# Nanobody substitutions against YxiS

The target is YxiS, from Bacillaceae.

Target sequence: MDHRSKEKEIIEKYQQDEKMMILAFAQWCINHDIDPVEVYSIAYPQQEENTLLKEAVASTVSKEESEEIPLSSLFAVFEIYGNEELAFALSEKVKSLK

Starting nanobody, numbered sequentially along the chain: QVQLVESGGGSVQAGGSLRLSCAASGYISSFAVVGWFRQAPGKEREGVAALIVPVLMKYYADSVKGRFTVSLDNAKNTVYLQMNSLKPEDTALYYCAARARFSFEFFSPEAQDYWGQGTQVTVSA

In silico complex, binder last:
């Protein structure tokens, strides 16, 4: 296994962890009647198109079918993977809902 | 090598319940997705339930929604499938499967890294 194969494996792992995090975020938003695209665009205003977010939204289920995702668990995941921008955007959206 | 061992299968009358267990030789927490699949005689293997381990999100096939629940007991290193309100069409060989890599296709048999040998569930009318 050469150096580039090892590097590719590491990048793929990181991308898979991000997919998991974004899916949990999108599902939490759906469960609370929040548009995950809106919140995501607040966190990353320079990103006009996001294939990962679209794929994650397509993989969500209705809030009636989903189990509750505790908000604290979602923020813990953001912290573990270092996603301060999305965590901040979500926390501000939650505050705006009173 | 990771080994998955299912247990808890058996015979039950329609309306009954069973709980399947999937024990792993390695840590369940090392997988991205653990799922349950089933195969009835003459049919293709189909996904039943999936658990995204790090975030504990759960997905179910339409045919079992509201009746089946997947769960994880980290202390026992075991994933469960609680099957309630069983129907004759739930009769199948049930498999535990796991994958180390996450993807959005939770019910693809081809994407699984590890398979158990299966446990038989038979539901009589």
């Amino acid at each position: 296994m050469d150096h580039r194969s090892k590097e590719k494996e590491i990048i793929e792992k990181y991308q898979q962890d991000e997919k998991m995090m974004i899916l949990a975020f999108a599902q939490w938003c759906i469960n609370h009647d929040i548009d995950p695209v809106e919140v995501y665009s607040i966190a990353y205003p320079q990103q006009e198109e996001n294939t990962l977010l679209k794929e994650a939204v397509a993989s969500t289920v209705s809030k009636e079918e989903s189990e509750e995702i505790p908000l604290s668990s979602l923020f813990a995941v953001f912290e573990i993977y270092g996603n301060e921008e999305l965590a901040f955007a979500l926390s501000e959206k939650v505050k705006s809902l009173k | 090598q990771v080994q998955l061992v299912e247990s808890g299968g058996g015979s039950v009358q329609a309306g009954g319940s069973l709980r399947l267990s999937c024990a792993a030789s390695g840590y369940i927490s090392s997988f991205a997705v653990v799922g349950w699949f089933r195969q009835a005689p003459g049919k293709e293997r189909e996904g039943v339930a999936a658990l995204i381990v790090p975030v504990l999100m759960k997905y179910y096939a339409d045919s079992v929604k509201g009746r089946f629940t997947v769960s994880l007991d980290n202390a026992k290193n075991t994933v469960y499938l609680q099957m309630n309100s069983l129907k004759p069409e739930d009769t199948a060989l049930y498999y535990c499967a796991a994958r180390a890599r996450f993807s959005f296709e939770f019910f693809s048999p081809e994407a699984q890294d590890y398979w158990g040998q299966g446990t038989q569930v038979t539901v009589s009318a």

All structures and effects on binding are computed predictions, not measurements.

1. Following V33M+P54V, predicted binding to the target is enhanced. In CDR2, valine keeps the proline's contact with target M20 and also reaches target V77, which may extend the hydrophobic packing. CDR1 position 33 makes no lasting contact before or after, though the two effects cannot be separated. This mutant becomes the parent sequence.

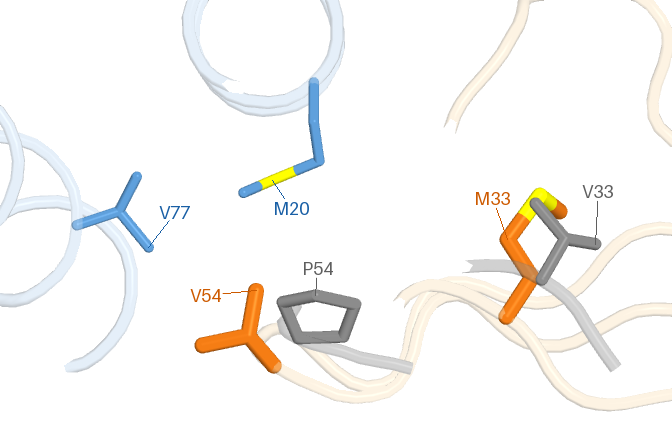
V33M+P54V with target M20 and V77, showing old side chains in gray, new ones in orange and target residues in blue. In every panel, a dashed line is a polar contact in that particular model; some don't hold up in repeat predictions, and the text doesn't count them.

2. Relative to the parent sequence, V55L+R101T makes the modelled interaction neither stronger nor weaker. CDR2 residue 55 moves from target A24 to S73 and V77. In CDR3, threonine stays against target Q16 but loses the arginine's salt bridge to target E12. The effects may cancel, or both may be small. The parent sequence stays.

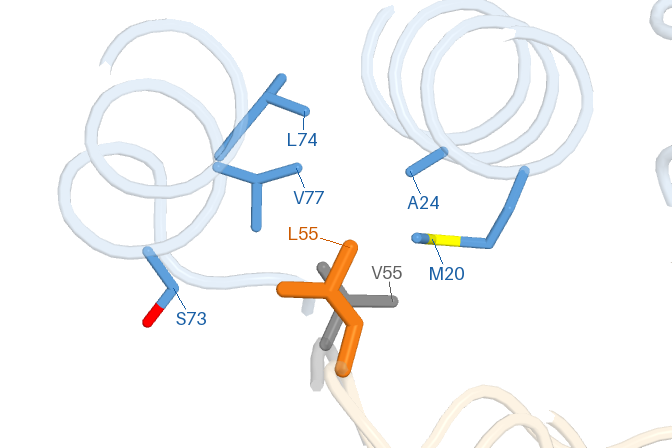
V55L with target M20, A24, S73, L74 and V77.

3. If R101M+F104I is made, binding is predicted to be better. M101 trades the salt bridge for packing along target E12, K13 and Q16, whose side-chain carbons plausibly suit a flexible, nonpolar partner. Also in CDR3, F104 lies against target K19, L23, L52, E55 and A56, whereas isoleucine only grazes E55 and S59. Binder F102 gains packing on target Q16. Both substitutions are carried forward.

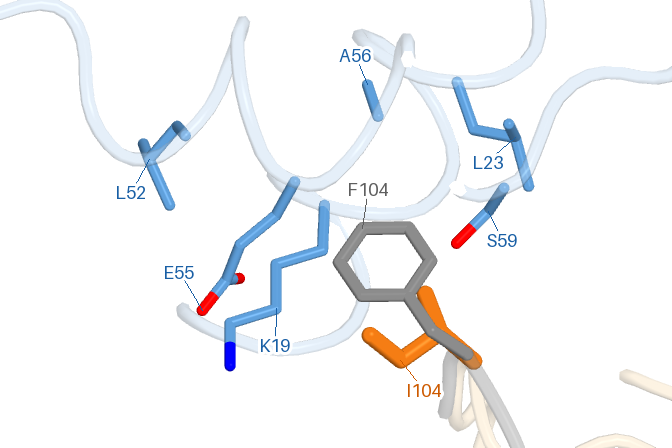
F104I with target K19, L23, L52, E55, A56 and S59.

4. Following M57L+A100Q+F106V, predicted binding is greatly reduced, and the nanobody cannot be placed reliably. In the parent sequence, M57 in CDR2 spans target L23, A24, Q27 and I69, while in CDR3, A100 brushes target K13 and F106 rests on target L23. Shorter side chains around L23 may be the cause. The mutant is dropped.

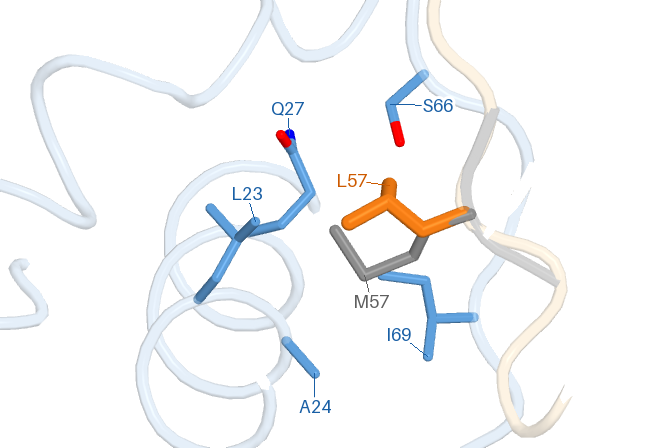
M57L laid onto the earlier design's pose, with target L23, A24, Q27 and I69.

5. Relative to the parent sequence, V55L+F106Y makes the predicted interaction weaker. L55 again exchanges target A24 for S73 and V77. Y106 keeps target L23 and adds a hydrogen bond to the backbone of target S59. That bond may not repay the cost of stripping water from the hydroxyl, although the tyrosine is not tested alone. Neither substitution is kept.

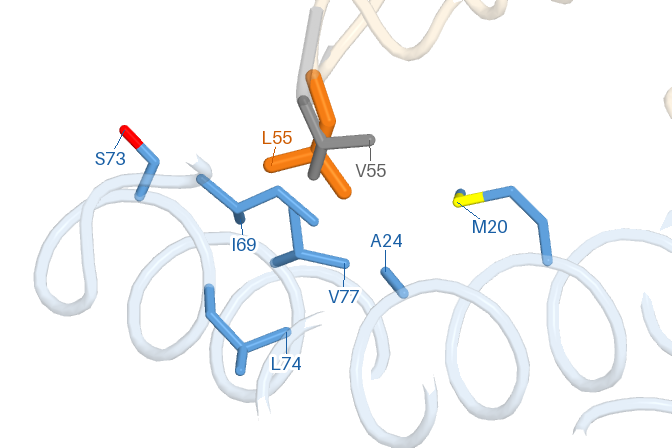
V55L with target A24, I69, S73, L74 and V77.

6. If F102Y+F106R is made, binding is expected to be much poorer. F102 sits against target Q16, K19, M20 and L23; tyrosine retains M20, L23 and a backbone hydrogen bond to Q16, but leaves K19 and meets S59. R106 bonds to the target S59 backbone and gives up L23. Binder M101 loses target E12 and K13, while V54 gains target D17 and Y81 and V55 gains target M20. The added polarity seems to shift the whole nanobody. The parent sequence stays.

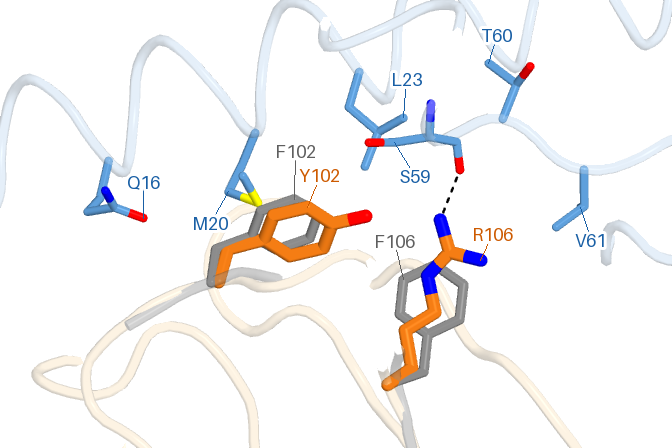
F102Y+F106R, with the old binder laid onto the new pose, beside target Q16, M20, L23 and S59.

7. Following Y59Q+F102I, predicted binding falls sharply, with no dependable model of the complex. The substitutions remove the CDR2 ring that rests on target V61 and the CDR3 ring that covers target Q16, K19, M20 and L23. Losing either broad surface could be responsible. The mutant is set aside.

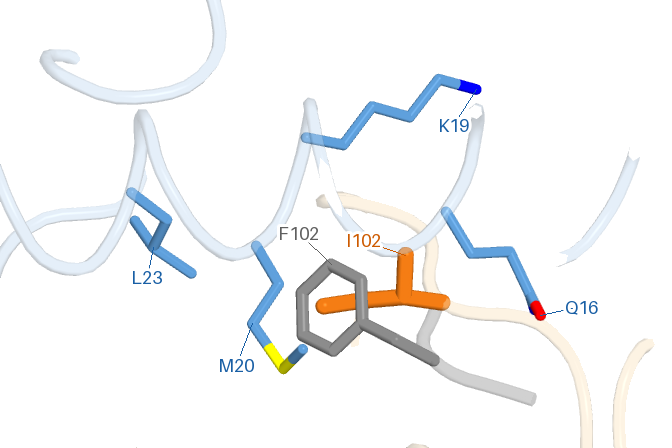
F102I with target Q16, K19, M20 and L23.

8. Relative to the parent sequence, V55L+Y59T makes the modelled interaction far weaker and leaves its geometry uncertain. Beforehand, V55 touches target A24 and Y59 touches target V61. Since V55L is tolerated in mutant 2, suspicion falls on the threonine, which may be too short to replace the ring. Neither is adopted.

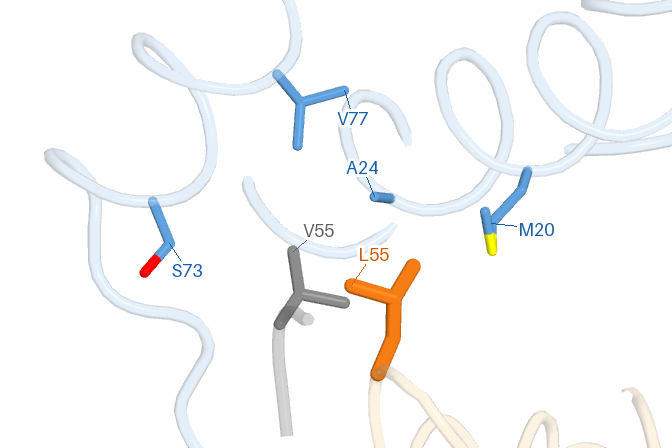
V55L with target M20, A24, S73 and V77.

9. If V55L+I104L+P109E is made, binding is predicted to improve. L55 leaves target A24 for S73, L74 and V77. Where I104 only skims target E55 and S59, leucine settles against L23 and E55, perhaps because branching farther from the backbone fits better between these helices. CDR3 position 109 has no stable contact in either form. No single substitution can be credited, and all three enter the parent sequence.

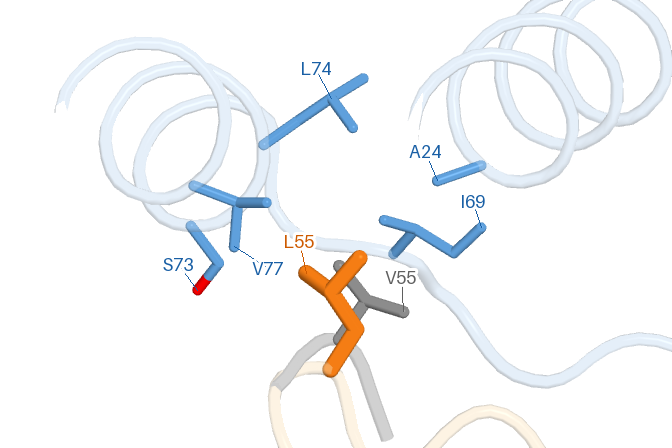
V55L with target A24, I69, S73, L74 and V77.

10. Following I52F+Y59V, computed binding is greatly reduced, and no trustworthy placement emerges. In the parent's CDR2, I52 meets target M20 and Y59 meets target V61. Phenylalanine may crowd the first site, or valine may fall short of the second. The parent sequence is retained.

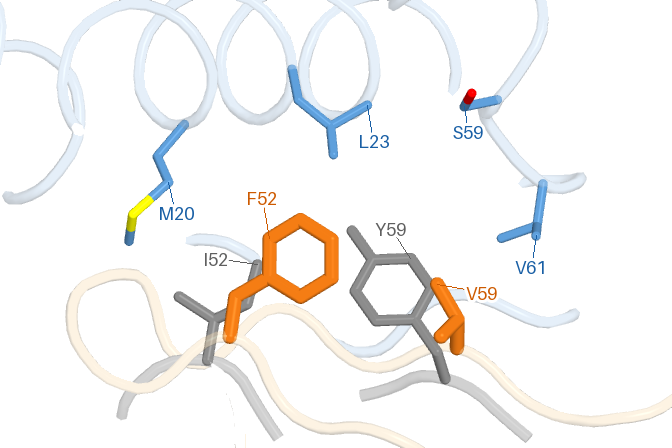
I52F+Y59V with target M20, L23, S59 and V61.

11. Relative to the parent sequence, I52L+F102L+L104V makes the predicted interaction far weaker. The original side chains together cover target Q16, K19, M20, L23 and E55, but the mutant's contacts cannot be assigned with confidence. Every replacement is still nonpolar, which suggests that size and shape matter as well as hydrophobicity. None is kept.

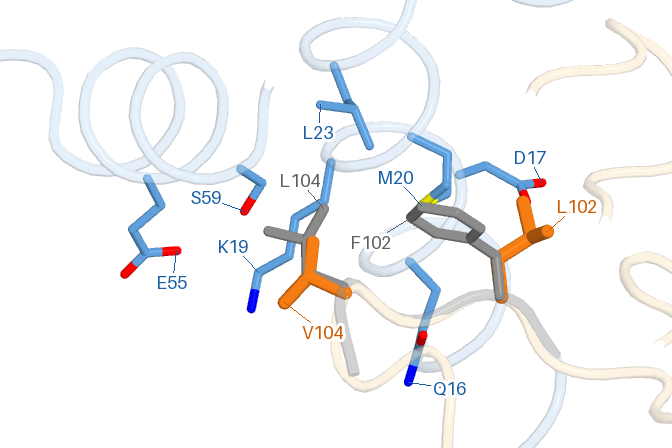
F102L+L104V with target Q16, K19, M20, L23 and E55.

12. If V54P+M101G+L104F is made, binding is expected to be much poorer. P54 keeps target M20 but loses V77, and neighboring L55 loses target L74. Glycine removes the side chain lying along target E12, K13 and Q16, leaving a faint touch on Q16. F104 adds target K19, L52 and A56 to L23 and E55, apparently without making up for those losses. The mutant is dropped.

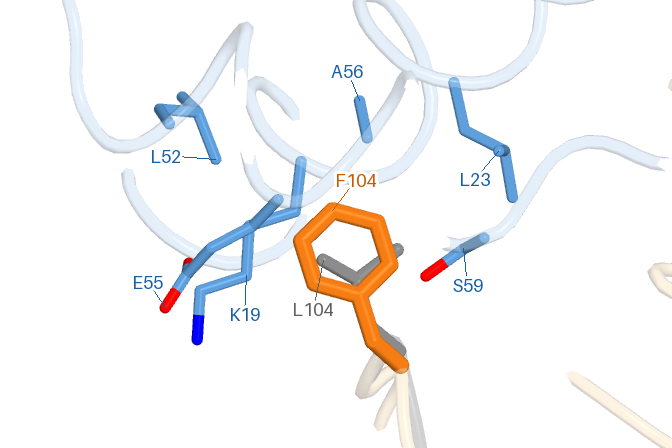
L104F with target K19, L23, L52, E55 and A56.

13. Following L104K+F106Y, predicted binding drops steeply, and the complex has no reliable arrangement. In the parent sequence both positions touch target L23, with L104 also on target E55 and F106 on target S59. Lysine could in principle pair with E55, but a charge and a hydroxyl probably suit the area around L23 poorly. The parent sequence stays.

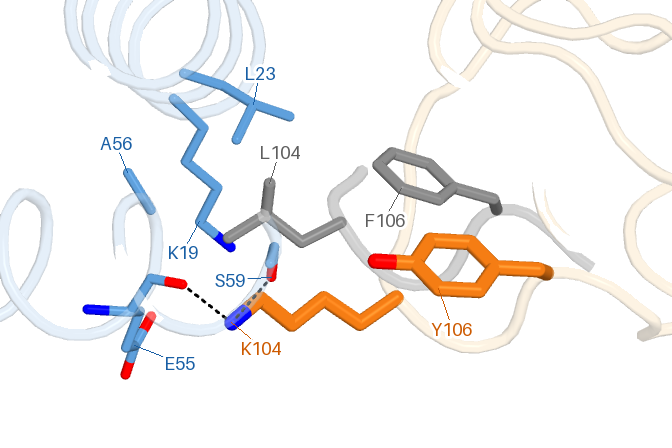
L104K+F106Y with target K19, L23, E55 and S59.

14. Relative to the parent sequence, M101L+F106L makes the modelled interaction much weaker. L101 only grazes target E12, K13 and Q16, where methionine packs closely. L106 loses target S59 and scarcely reaches L23. Binder L104 gains target A56, but V54 and L55 lose target V77 and L74, respectively. Leucine may lack the reach needed at one or both positions. Neither substitution is kept.

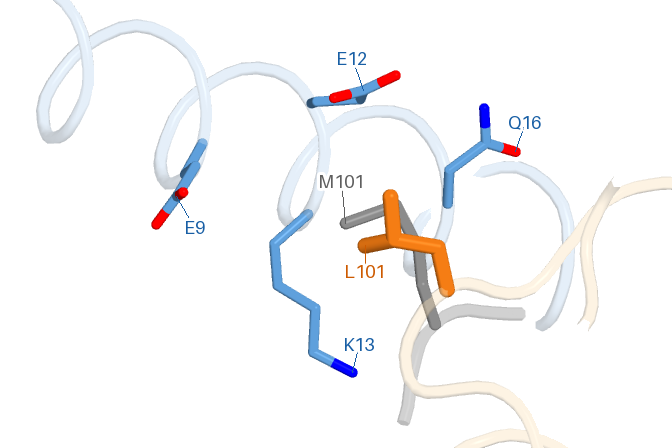
M101L with target E9, E12, K13 and Q16.

15. If A100G+L104V+F106L is made, binding is predicted to be far poorer, with the nanobody's position unresolved. In the parent sequence, the A100 backbone hydrogen-bonds to target K13, and L104 and F106 share target L23. Glycine may loosen the loop, while the smaller side chains may leave L23 poorly covered. The mutant is set aside.

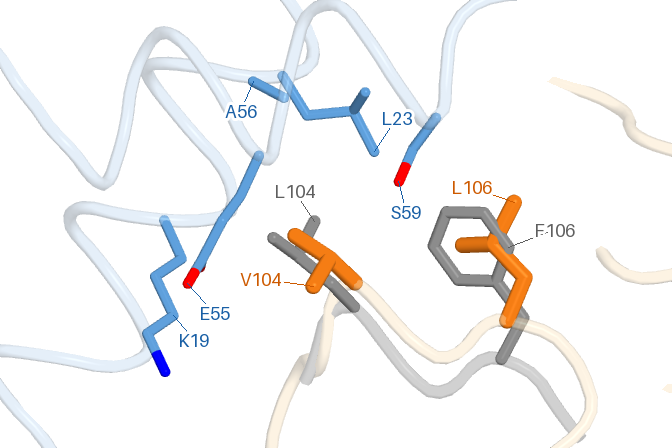
L104V+F106L with target K19, L23, E55 and S59.

16. Following M57Y+A100Y+M101Q, computed binding is greatly reduced. Y57 keeps target L23, Q27 and I69 and hydrogen-bonds to Q27, but loses A24. Y100 forfeits the backbone bond to target K13, and Q101 holds only target Q16. Binder L55 slides from target S73 and L74 toward M20 and A24. The bulkier residues may unsettle both loops, outweighing the new bond. The parent sequence is retained.

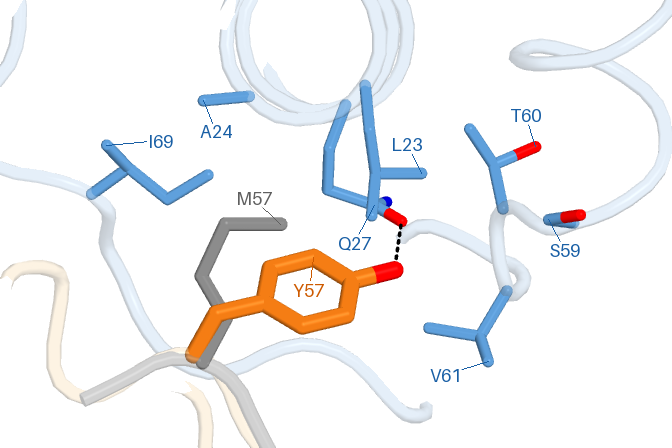
M57Y with target L23, A24, Q27 and I69.

17. Relative to the parent sequence, I52Y+F102W makes the predicted interaction far weaker and yields no credible placement. I52 and F102 both press on target M20, so enlarging them together may overfill the space around it. Neither is adopted.

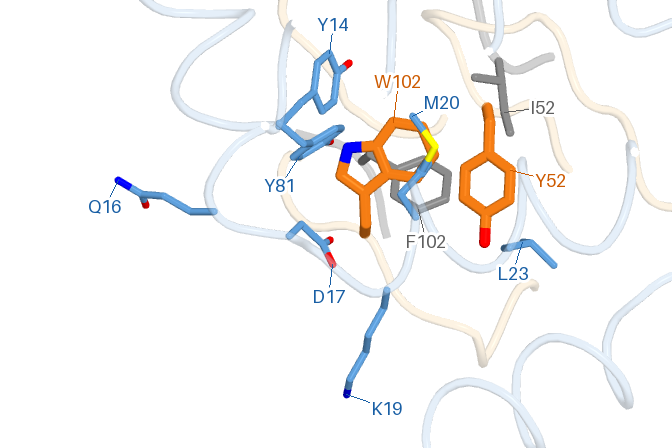
I52Y+F102W with target Q16, K19, M20 and L23.

18. If V54P+Q112E is made, binding is expected to be poorer. Proline again keeps target M20 but loses V77, and L55 loses target L74, although binder Y59 gains target L23. CDR3 position 112 makes no persistent contact either way, so proline is the likelier cause, consistent with mutants 1 and 12. The parent sequence stays.

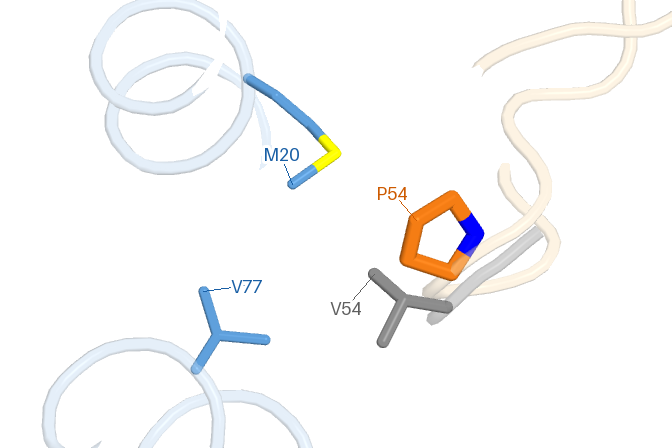
V54P with target M20 and V77.

The best design is mutant 9, which carries V33M+P54V+V55L+R101M+F104L+P109E relative to the start. Its interface is modelled with confidence, and its predicted binding is far better than the starting nanobody's.

Final sequence: QVQLVESGGGSVQAGGSLRLSCAASGYISSFAMVGWFRQAPGKEREGVAALIVVLLMKYYADSVKGRFTVSLDNAKNTVYLQMNSLKPEDTALYYCAARAMFSLEFFSEEAQDYWGQGTQVTVSA

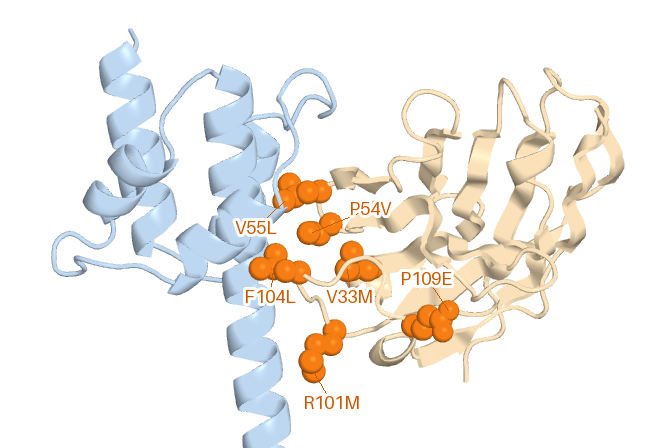
The final complex, with the target pale blue, the binder pale orange and side chains that differ from the start as orange spheres.

The predictions favor a closely fitted, largely nonpolar surface over target M20 and L23, built from binder I52, V54, M57, F102, L104 and F106. Because substitutions always come in groups, the preference at each position is an inference. CDR2 appears best served by aliphatic side chains at 52, 54 and 55, with 54 and 55 reaching target V77, along with methionine at 57 and tyrosine at 59 against target V61. In CDR3, the favored set is alanine at 100, a long nonpolar residue at 101, phenylalanine at 102 and 106, and leucine at 104. Salt bridges from binder K58 and K65 to target E67 and E65, respectively, remain but are untested.

The predictions argue against proline at 54, aromatic bulk at 52, smaller residues at 59, 102 or 106, and added charge or hydroxyl groups around target L23. They favor preserving this packing over trading it for a new hydrogen bond.